# Nanobody substitutions against a HicB-like antitoxin

The target is a HicB-like antitoxin domain-containing protein from Cyanophyceae.

Target sequence: MQSSISTHFTIETEQELDDRWIAEILEIPGVLVYGSTQQEAIANVQALALRVIADKLEHGEISLGLTSLTFVAV

Starting nanobody, numbered sequentially: QVQLVESGGGLVQAGGSLRLSCAASGFIVEDYVMAWYRQAPGKEREWVAAIIDSEGRRKYADSVKGRFTISRDNAKNTVYLQMNSLKPEDTAVYYCYVNKKGLYWGQGTQVTVSA

Predicted starting complex, target first:
């Protein structure tokens, strides 16, 4: 059975004590990644989210059909 | 070469505990967000926990908060999942995970919790 996944993604970022940035996609649990800057972390988490979505599509875990994906950084 | 090897799974009665280990090679675990996922028969793989930074910040799925603890031993390049107060619904194959310009998974370790 395939599940639906969000097509609107919220990016949350935070700076760690060691000055690295962490970015997270709130709608996909486990999608978190480091970057050396906030902008880099945002780019990295978008890339990771796209890889996770591609993997799920290839393994039949989700179906998107004809749709768009939206990322909003907060 | 990225490699993740899980161990520590087994059969345990409800209320019991297990500690899973993930030995990593080919990268330094401290440099990446490390996580555990699990997959029960007939279900989708679901995220369980992640370890984020050197100050020990941890994130957990709601279903395991207060019962599971993720940790890291940087000297051994190893990530752990301490599972307490185990329930039959925790029965699954548990996978260690890292994103290093690609999605990498271990072979999995079976955890079975009997009533």
């Amino acid at each position: 059975m395939q599940s639906s996944i969000s097509t609107h993604f919220t990016i949350e970022t935070e700076q760690e004590l060691d000055d690295r940035w962490i970015a997270e996609i709130l709608e996909i649990p486990g999608v978190l990644v480091y970057g050396s800057t906030q902008q880099e972390a945002i780019a990295n988490v978008q890339a990771l989210a796209l890889r996770v979505i591609a993997d799920k599509l290839e393994h039949g875990e989700i179906s998107l059909g004809l749709t768009s994906l939206t990322f909003v950084a907060v | 070469q990225v490699q993740l090897v899980e161990s520590g799974g087994g059969l345990v009665q409800a209320g019991g505990s297990l500690r899973l280990s993930c030995a990593a090679s080919g990268f330094i675990v401290e440099d990446y967000v490390m996580a555990w996922y699990r997959q029960a028969p007939g279900k989708e793989r679901e995220w369980v926990a992640a370890i984020i930074d050197s100050e020990g910040r941890r994130k957990y799925a709601d279903s395991v908060k207060g019962r599971f603890t993720i940790s890291r031993d940087n000297a051994k390049n190893t990530v752990y999942l301490q599972m307490n107060s185990l329930k039959p619904e925790d029965t699954a194959v548990y996978y260690c995970y890292v994103n290093k310009k690609g999605l990498y998974w271990g072979q999995g370790t079976q955890v079975t919790v009997s009533a």

All structures and binding effects here are computed predictions, not bench measurements.

## 1. p.Tyr32Asp/p.Ile52Tyr

The binder's Tyr32, in CDR1, grazes target Tyr34, while Ile52, in CDR2, rests against target Ile22, Leu32 and Tyr34. Set against the starting design, this mutant is predicted to be an equivalent binder.

Both new residues keep those contacts. The backbone hydrogen bond to target Arg20 moves from binder Glu30 to Asp31, and binder Lys59 leaves target Leu32. The substitutions could be neutral or could cancel out, and the start remains the running best.

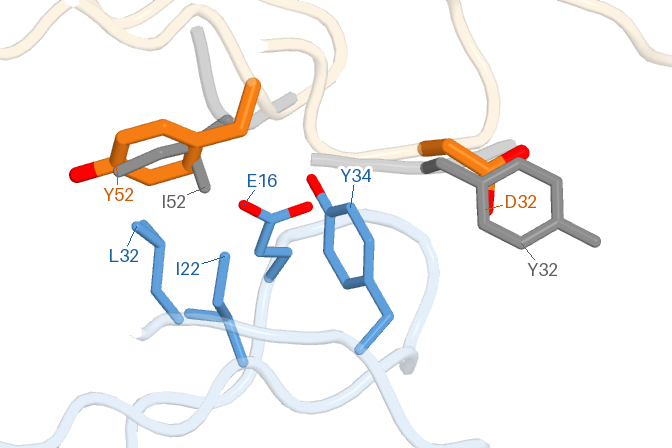
Substitutions p.Tyr32Asp/p.Ile52Tyr, with old side chains gray, new ones orange, and target Glu16, Ile22, Leu32 and Tyr34 blue. These views use one predicted model apiece and draw its polar contacts as dashes; only those that persist from model to model count as bonds in the text.

## 2. p.Asp31Phe

Asp31, in CDR1, lightly touches target Arg20 and Tyr34. The thing to know about p.Asp31Phe is that it weakens the predicted interaction.

The mutant cannot be placed reliably, so contacts offer no explanation. Losing a negative charge near target Arg20 may contribute.

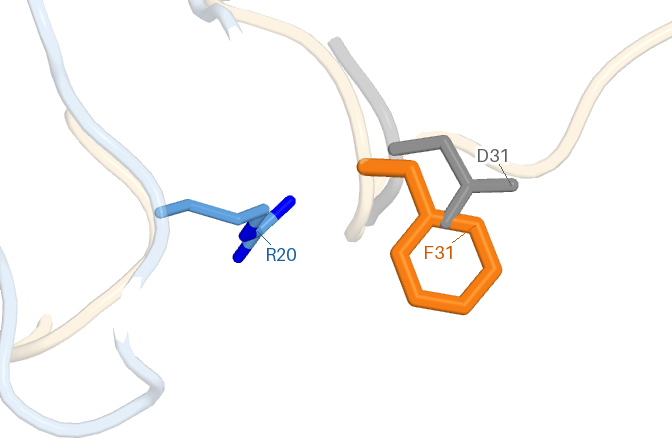
Substitution p.Asp31Phe beside target Arg20.

## 3. p.Val33Leu

Val33, in CDR1, sits against the target's Leu32, Val33 and Tyr34. When binding is computed for p.Val33Leu, the result is a loss relative to the running best.

No dependable pose emerges. Leucine is also hydrophobic but longer, which suggests limited room against this target strand.

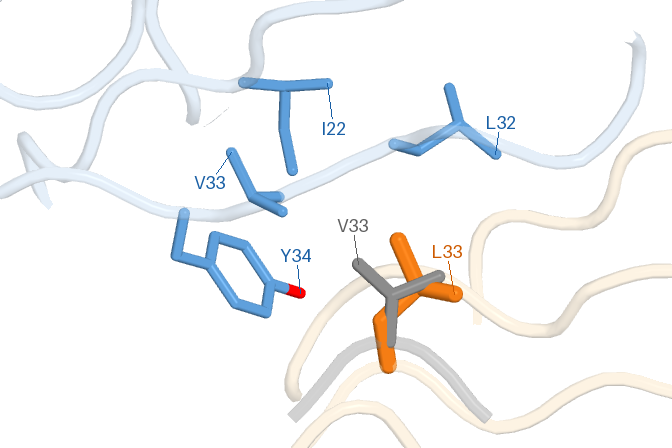
Substitution p.Val33Leu with target Ile22, Leu32, Val33 and Tyr34.

## 4. p.Ile52Tyr/p.Asn99Tyr

Binder Ile52 contacts target Ile22, Leu32 and Tyr34, and Asn99, in CDR3, meets Leu48 on a target helix. With both changed to tyrosine, the binder is predicted to grip better, and this becomes the running best.

Tyr52 keeps the same partners, while Tyr99 spans target Val33, Leu48 and Arg51. Binder Asp31 gains a backbone hydrogen bond to target Arg20, though binder Glu55 and Lys59 lose packing contacts. A ring bridging strand and helix plausibly helps, but this pair does not isolate either substitution.

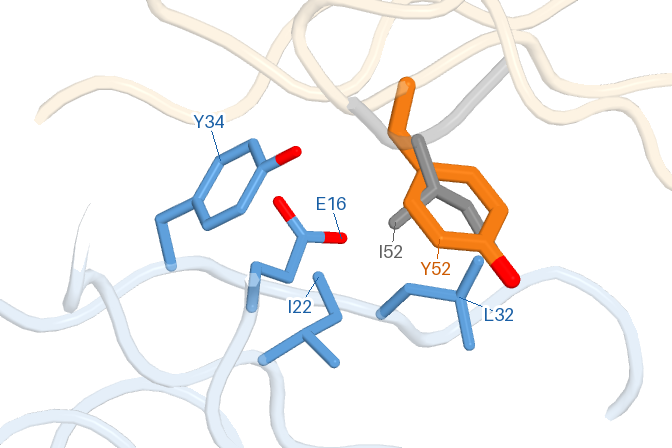
Substitution p.Ile52Tyr with target Glu16, Ile22, Leu32 and Tyr34.

## 5. p.Asp31Trp/p.Asp53Gln

Binder Asp31 and Asp53 make backbone hydrogen bonds to target Arg20 and Tyr34, respectively. Asp53, in CDR2, also presses against the like-charged target Glu16. This mutant's predicted affinity decreases.

Both backbone bonds survive, Trp31 lies against Arg20, and Gln53 hydrogen-bonds to Glu16. These seemingly favorable contacts do not explain the loss.

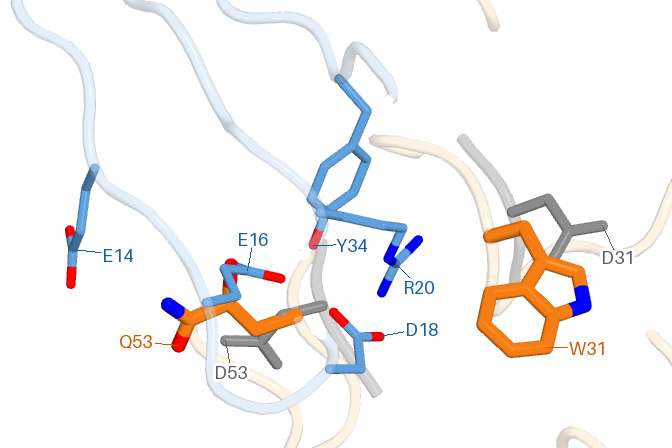
Substitutions p.Asp31Trp/p.Asp53Gln near target Glu16, Arg20 and Tyr34.

## 6. p.Arg57Lys

Arg57, in CDR2, forms a salt bridge with target Glu14. Compared with the running best, the lysine mutant is modelled as an equivalent binder.

Lysine keeps the charge and the bridge, which probably explains the tie. Arginine stays.

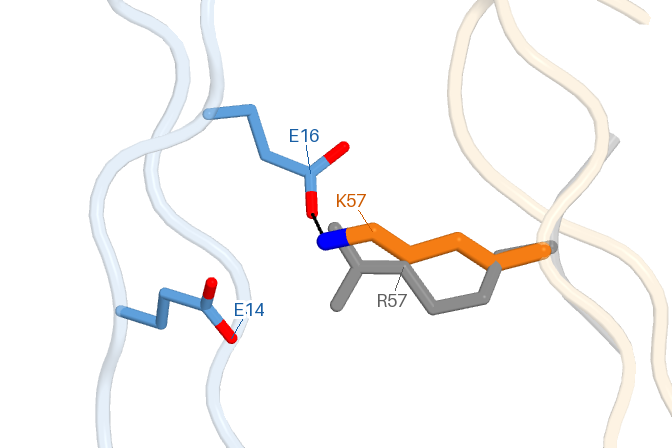
Substitution p.Arg57Lys beside target Glu14 and Glu16.

## 7. p.Val33Met

In the running best, binder Val33 nestles against target Leu32 and Tyr34. Methionine here is expected to weaken the interaction.

Met33 retains only Leu32, and binder Tyr52 also loses contact with target Tyr34. As with leucine, a longer side chain seems to fit poorly, here unsettling a neighbor too.

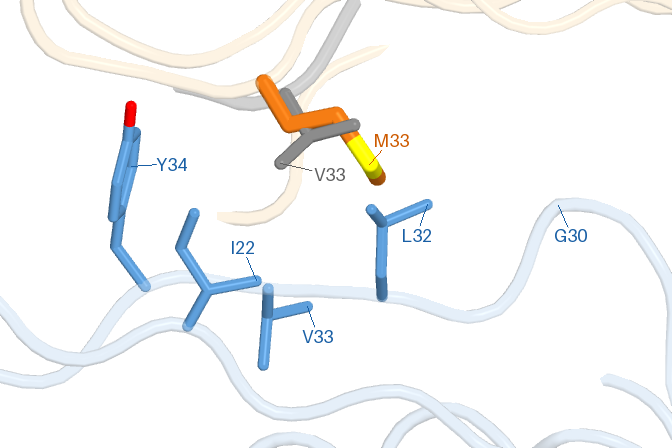
Substitution p.Val33Met with target Leu32, Val33 and Tyr34.

## 8. p.Tyr99Arg

Binder Tyr99 lies across target Val33, Leu48 and Arg51. For the arginine mutant, computed binding shows a large loss relative to the running best.

There is no trustworthy structure to inspect. A positive charge would presumably suit neither the hydrophobic surface nor target Arg51.

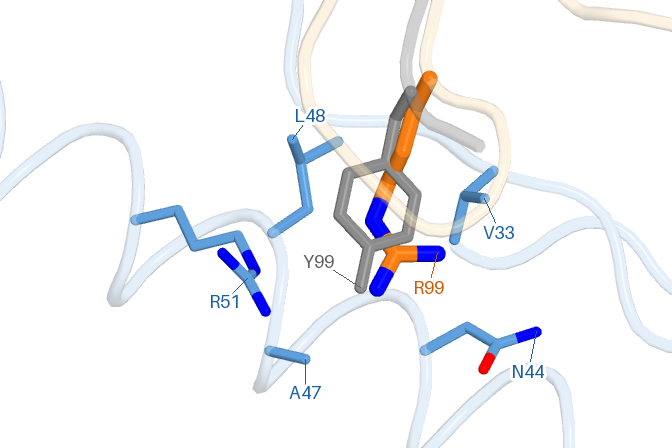
Substitution p.Tyr99Arg near target Val33, Leu48 and Arg51.

## 9. p.Tyr52Ser

Binder Tyr52 covers target Ile22, Leu32 and Tyr34. With p.Tyr52Ser, the modelled binder grips the target worse.

Serine keeps Tyr34 and hydrogen-bonds to target Glu16, but loses Ile22 and Leu32. The new polar bond apparently cannot replace that hydrophobic coverage.

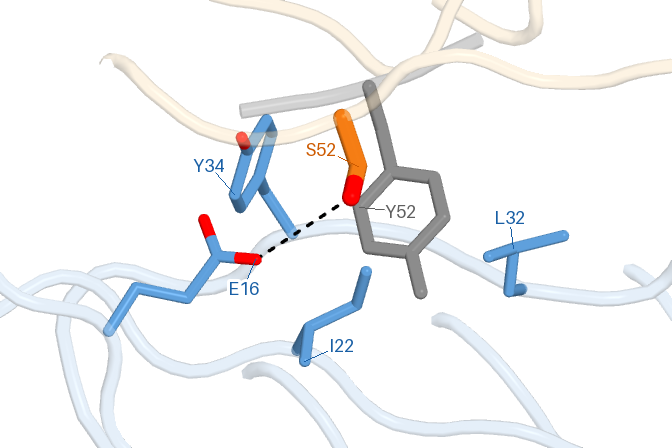
Substitution p.Tyr52Ser with target Glu16, Ile22, Leu32 and Tyr34.

## 10. p.Leu103Met

Leu103, in CDR3, leans on Leu48 and Arg51 of the target helix. The methionine mutant's predicted affinity increases, making it the running best.

Met103 has the same partners, so the contacts alone do not explain the gain. Its flexible, unbranched chain may settle more comfortably against the helix.

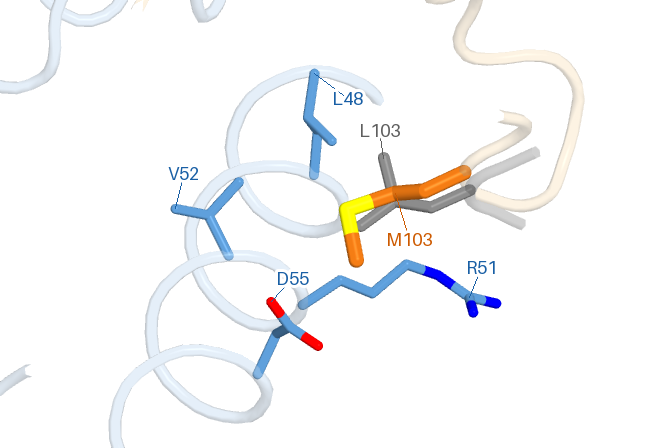
Substitution p.Leu103Met beside target Leu48, Arg51, Val52 and Asp55.

## 11. p.Val33Glu/p.Tyr97Ala

Binder Val33 contacts target Leu32 and Tyr34, while Tyr97, in CDR3, only brushes target Leu48. Set against the running best, this mutant is predicted to be a far weaker binder.

Its position on the target is uncertain. Burying glutamate against a hydrophobic strand could be costly, as could removing a ring that might support CDR3. The two effects cannot be separated here.

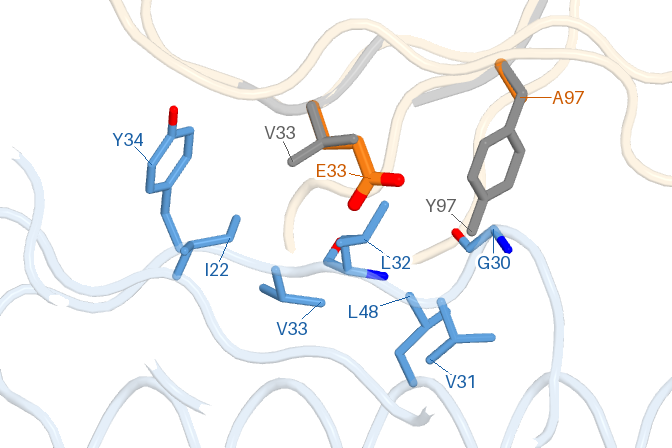
Mutant p.Val33Glu/p.Tyr97Ala laid onto the earlier design's pose, near target Leu32, Tyr34 and Leu48.

## 12. p.Arg57Lys

Binder Arg57 still pairs with target Glu14, and this substitution now recurs alongside Met103. The thing to know is that it leaves the predicted interaction about where it was.

Lysine again preserves the salt bridge, suggesting no special need for arginine's shape. It is not carried forward.

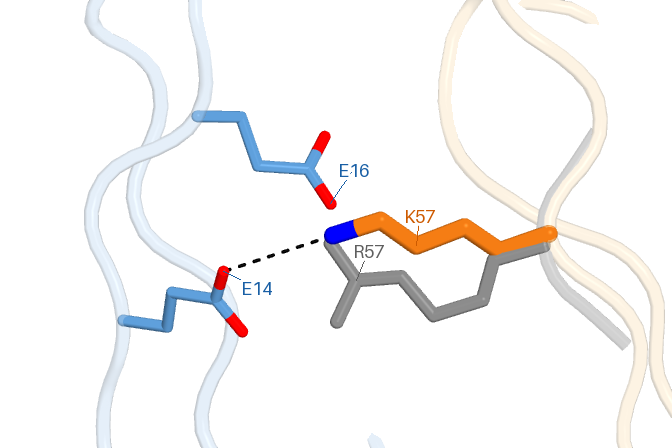
Substitution p.Arg57Lys with target Glu14 and Glu16.

## 13. p.Arg57Asn

This substitution puts a shorter, neutral amide in place of binder Arg57, the partner of target Glu14. Computed binding comes out roughly at parity with the running best, which stays unchanged.

Asn57 loses the bridge and just skims target Glu16. The bridge therefore seems to contribute little, as is common when water competes for surface charges.

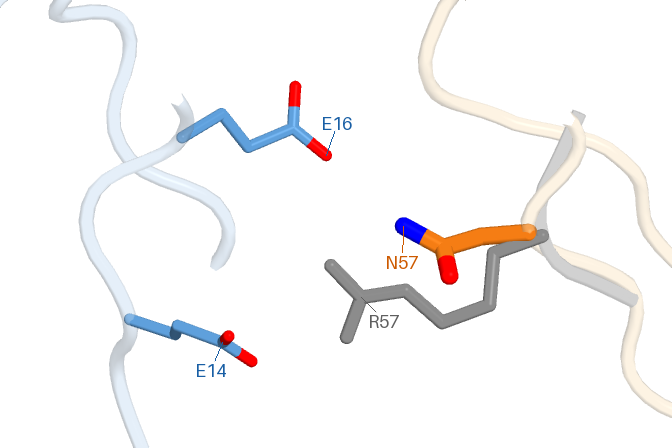
Substitution p.Arg57Asn near target Glu14 and Glu16.

## 14. p.Tyr99Trp

Binder Tyr99 touches target Val33, Leu48 and Arg51. With the larger tryptophan there, the binder is expected to grip worse.

Trp99 keeps those partners and adds target Ala47, so lost contacts are not the explanation. Its bulk may force a less comfortable fit.

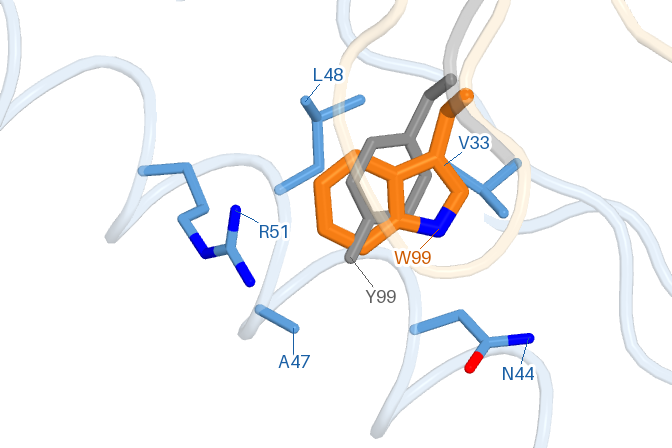
Substitution p.Tyr99Trp with target Val33, Ala47, Leu48 and Arg51.

## 15. p.Ser54Gly/p.Tyr99Asp

Ser54, in CDR2, makes glancing contact with target Glu16, Asp18 and Arg20, while binder Tyr99 rests on target Val33, Leu48 and Arg51. This mutant's modelled affinity decreases.

Gly54 grazes only Arg20. Asp99 keeps Leu48 and forms a salt bridge with Arg51, but loses the target's Val33. Charge pairing may be a poor trade for the ring, although glycine could share the blame.

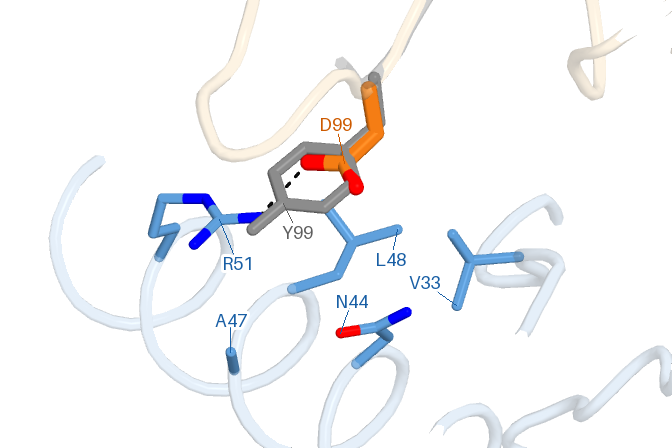
Substitution p.Tyr99Asp beside target Val33, Leu48 and Arg51.

## 16. p.Tyr99Phe

This substitution removes only the hydroxyl from binder Tyr99, which contacts target Val33, Leu48 and Arg51. Next to the running best, the mutant is predicted to be a weaker binder.

Phe99 holds the hydrophobic partners but loses Arg51. The hydroxyl probably supplies reach or polarity that suits the arginine.

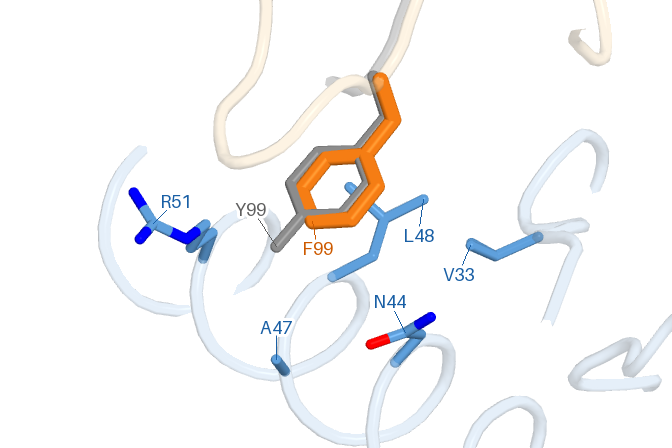
Substitution p.Tyr99Phe with target Val33, Leu48 and Arg51.

## 17. p.Asp53Gly

Binder Asp53 sits against the negatively charged target Glu16 and makes a backbone hydrogen bond to target Tyr34. The point about p.Asp53Gly is that it strengthens the predicted interaction, so it is carried forward.

Glycine keeps the backbone bond and drops the contact with Glu16, likely relieving repulsion. Glutamine also removed the charge, in a mutant that fared worse, so either small size matters too or the accompanying Trp31 masked a benefit.

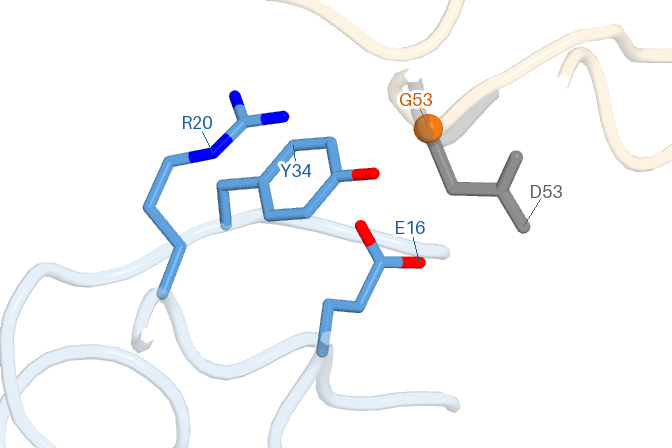
Substitution p.Asp53Gly near target Glu16, Arg20 and Tyr34.

## What the target wants from a binder

The overall best is p.Ile52Tyr/p.Asp53Gly/p.Asn99Tyr/p.Leu103Met. It is predicted to bind far better than the start, with moderate confidence in its modelled interface.

Final sequence: QVQLVESGGGLVQAGGSLRLSCAASGFIVEDYVMAWYRQAPGKEREWVAAIYGSEGRRKYADSVKGRFTISRDNAKNTVYLQMNSLKPEDTAVYYCYVYKKGMYWGQGTQVTVSA

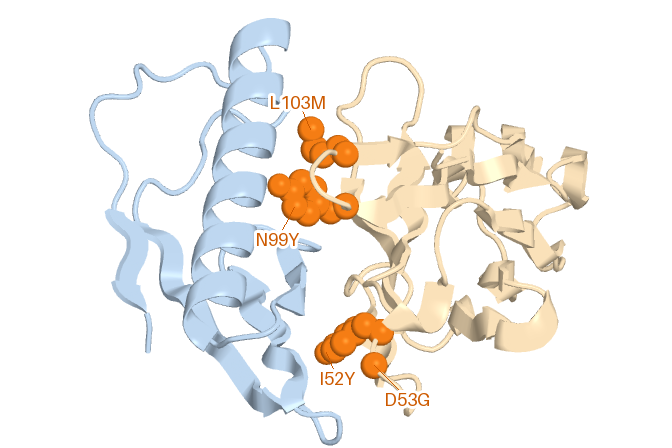
The final complex, with the target pale blue, the binder pale orange and side chains that differ from the start as orange spheres.

The predictions favor well-fitted hydrophobic packing on two target surfaces. Against the strand residues Ile22, Leu32 and Tyr34, they prefer compact valine at binder position 33 and a substantial side chain such as tyrosine at 52. Against the helix residues Leu48 and Arg51, they prefer tyrosine, hydroxyl included, at binder position 99 and methionine at 103.

Near target Glu16, glycine is favored over aspartate at binder position 53, while 57 accepts arginine, lysine or asparagine. Binder Trp47 rests on target Pro29 and Gly30, and binder Glu44 and Lys59 pair with target Lys56 and Glu24, but their importance is untested.

The predictions argue against longer side chains at binder position 33, serine at 52 and replacing Tyr99, especially with arginine. Bulky aromatics at 31 and a charge at 33 also look unfavorable, although much of that evidence comes from paired substitutions.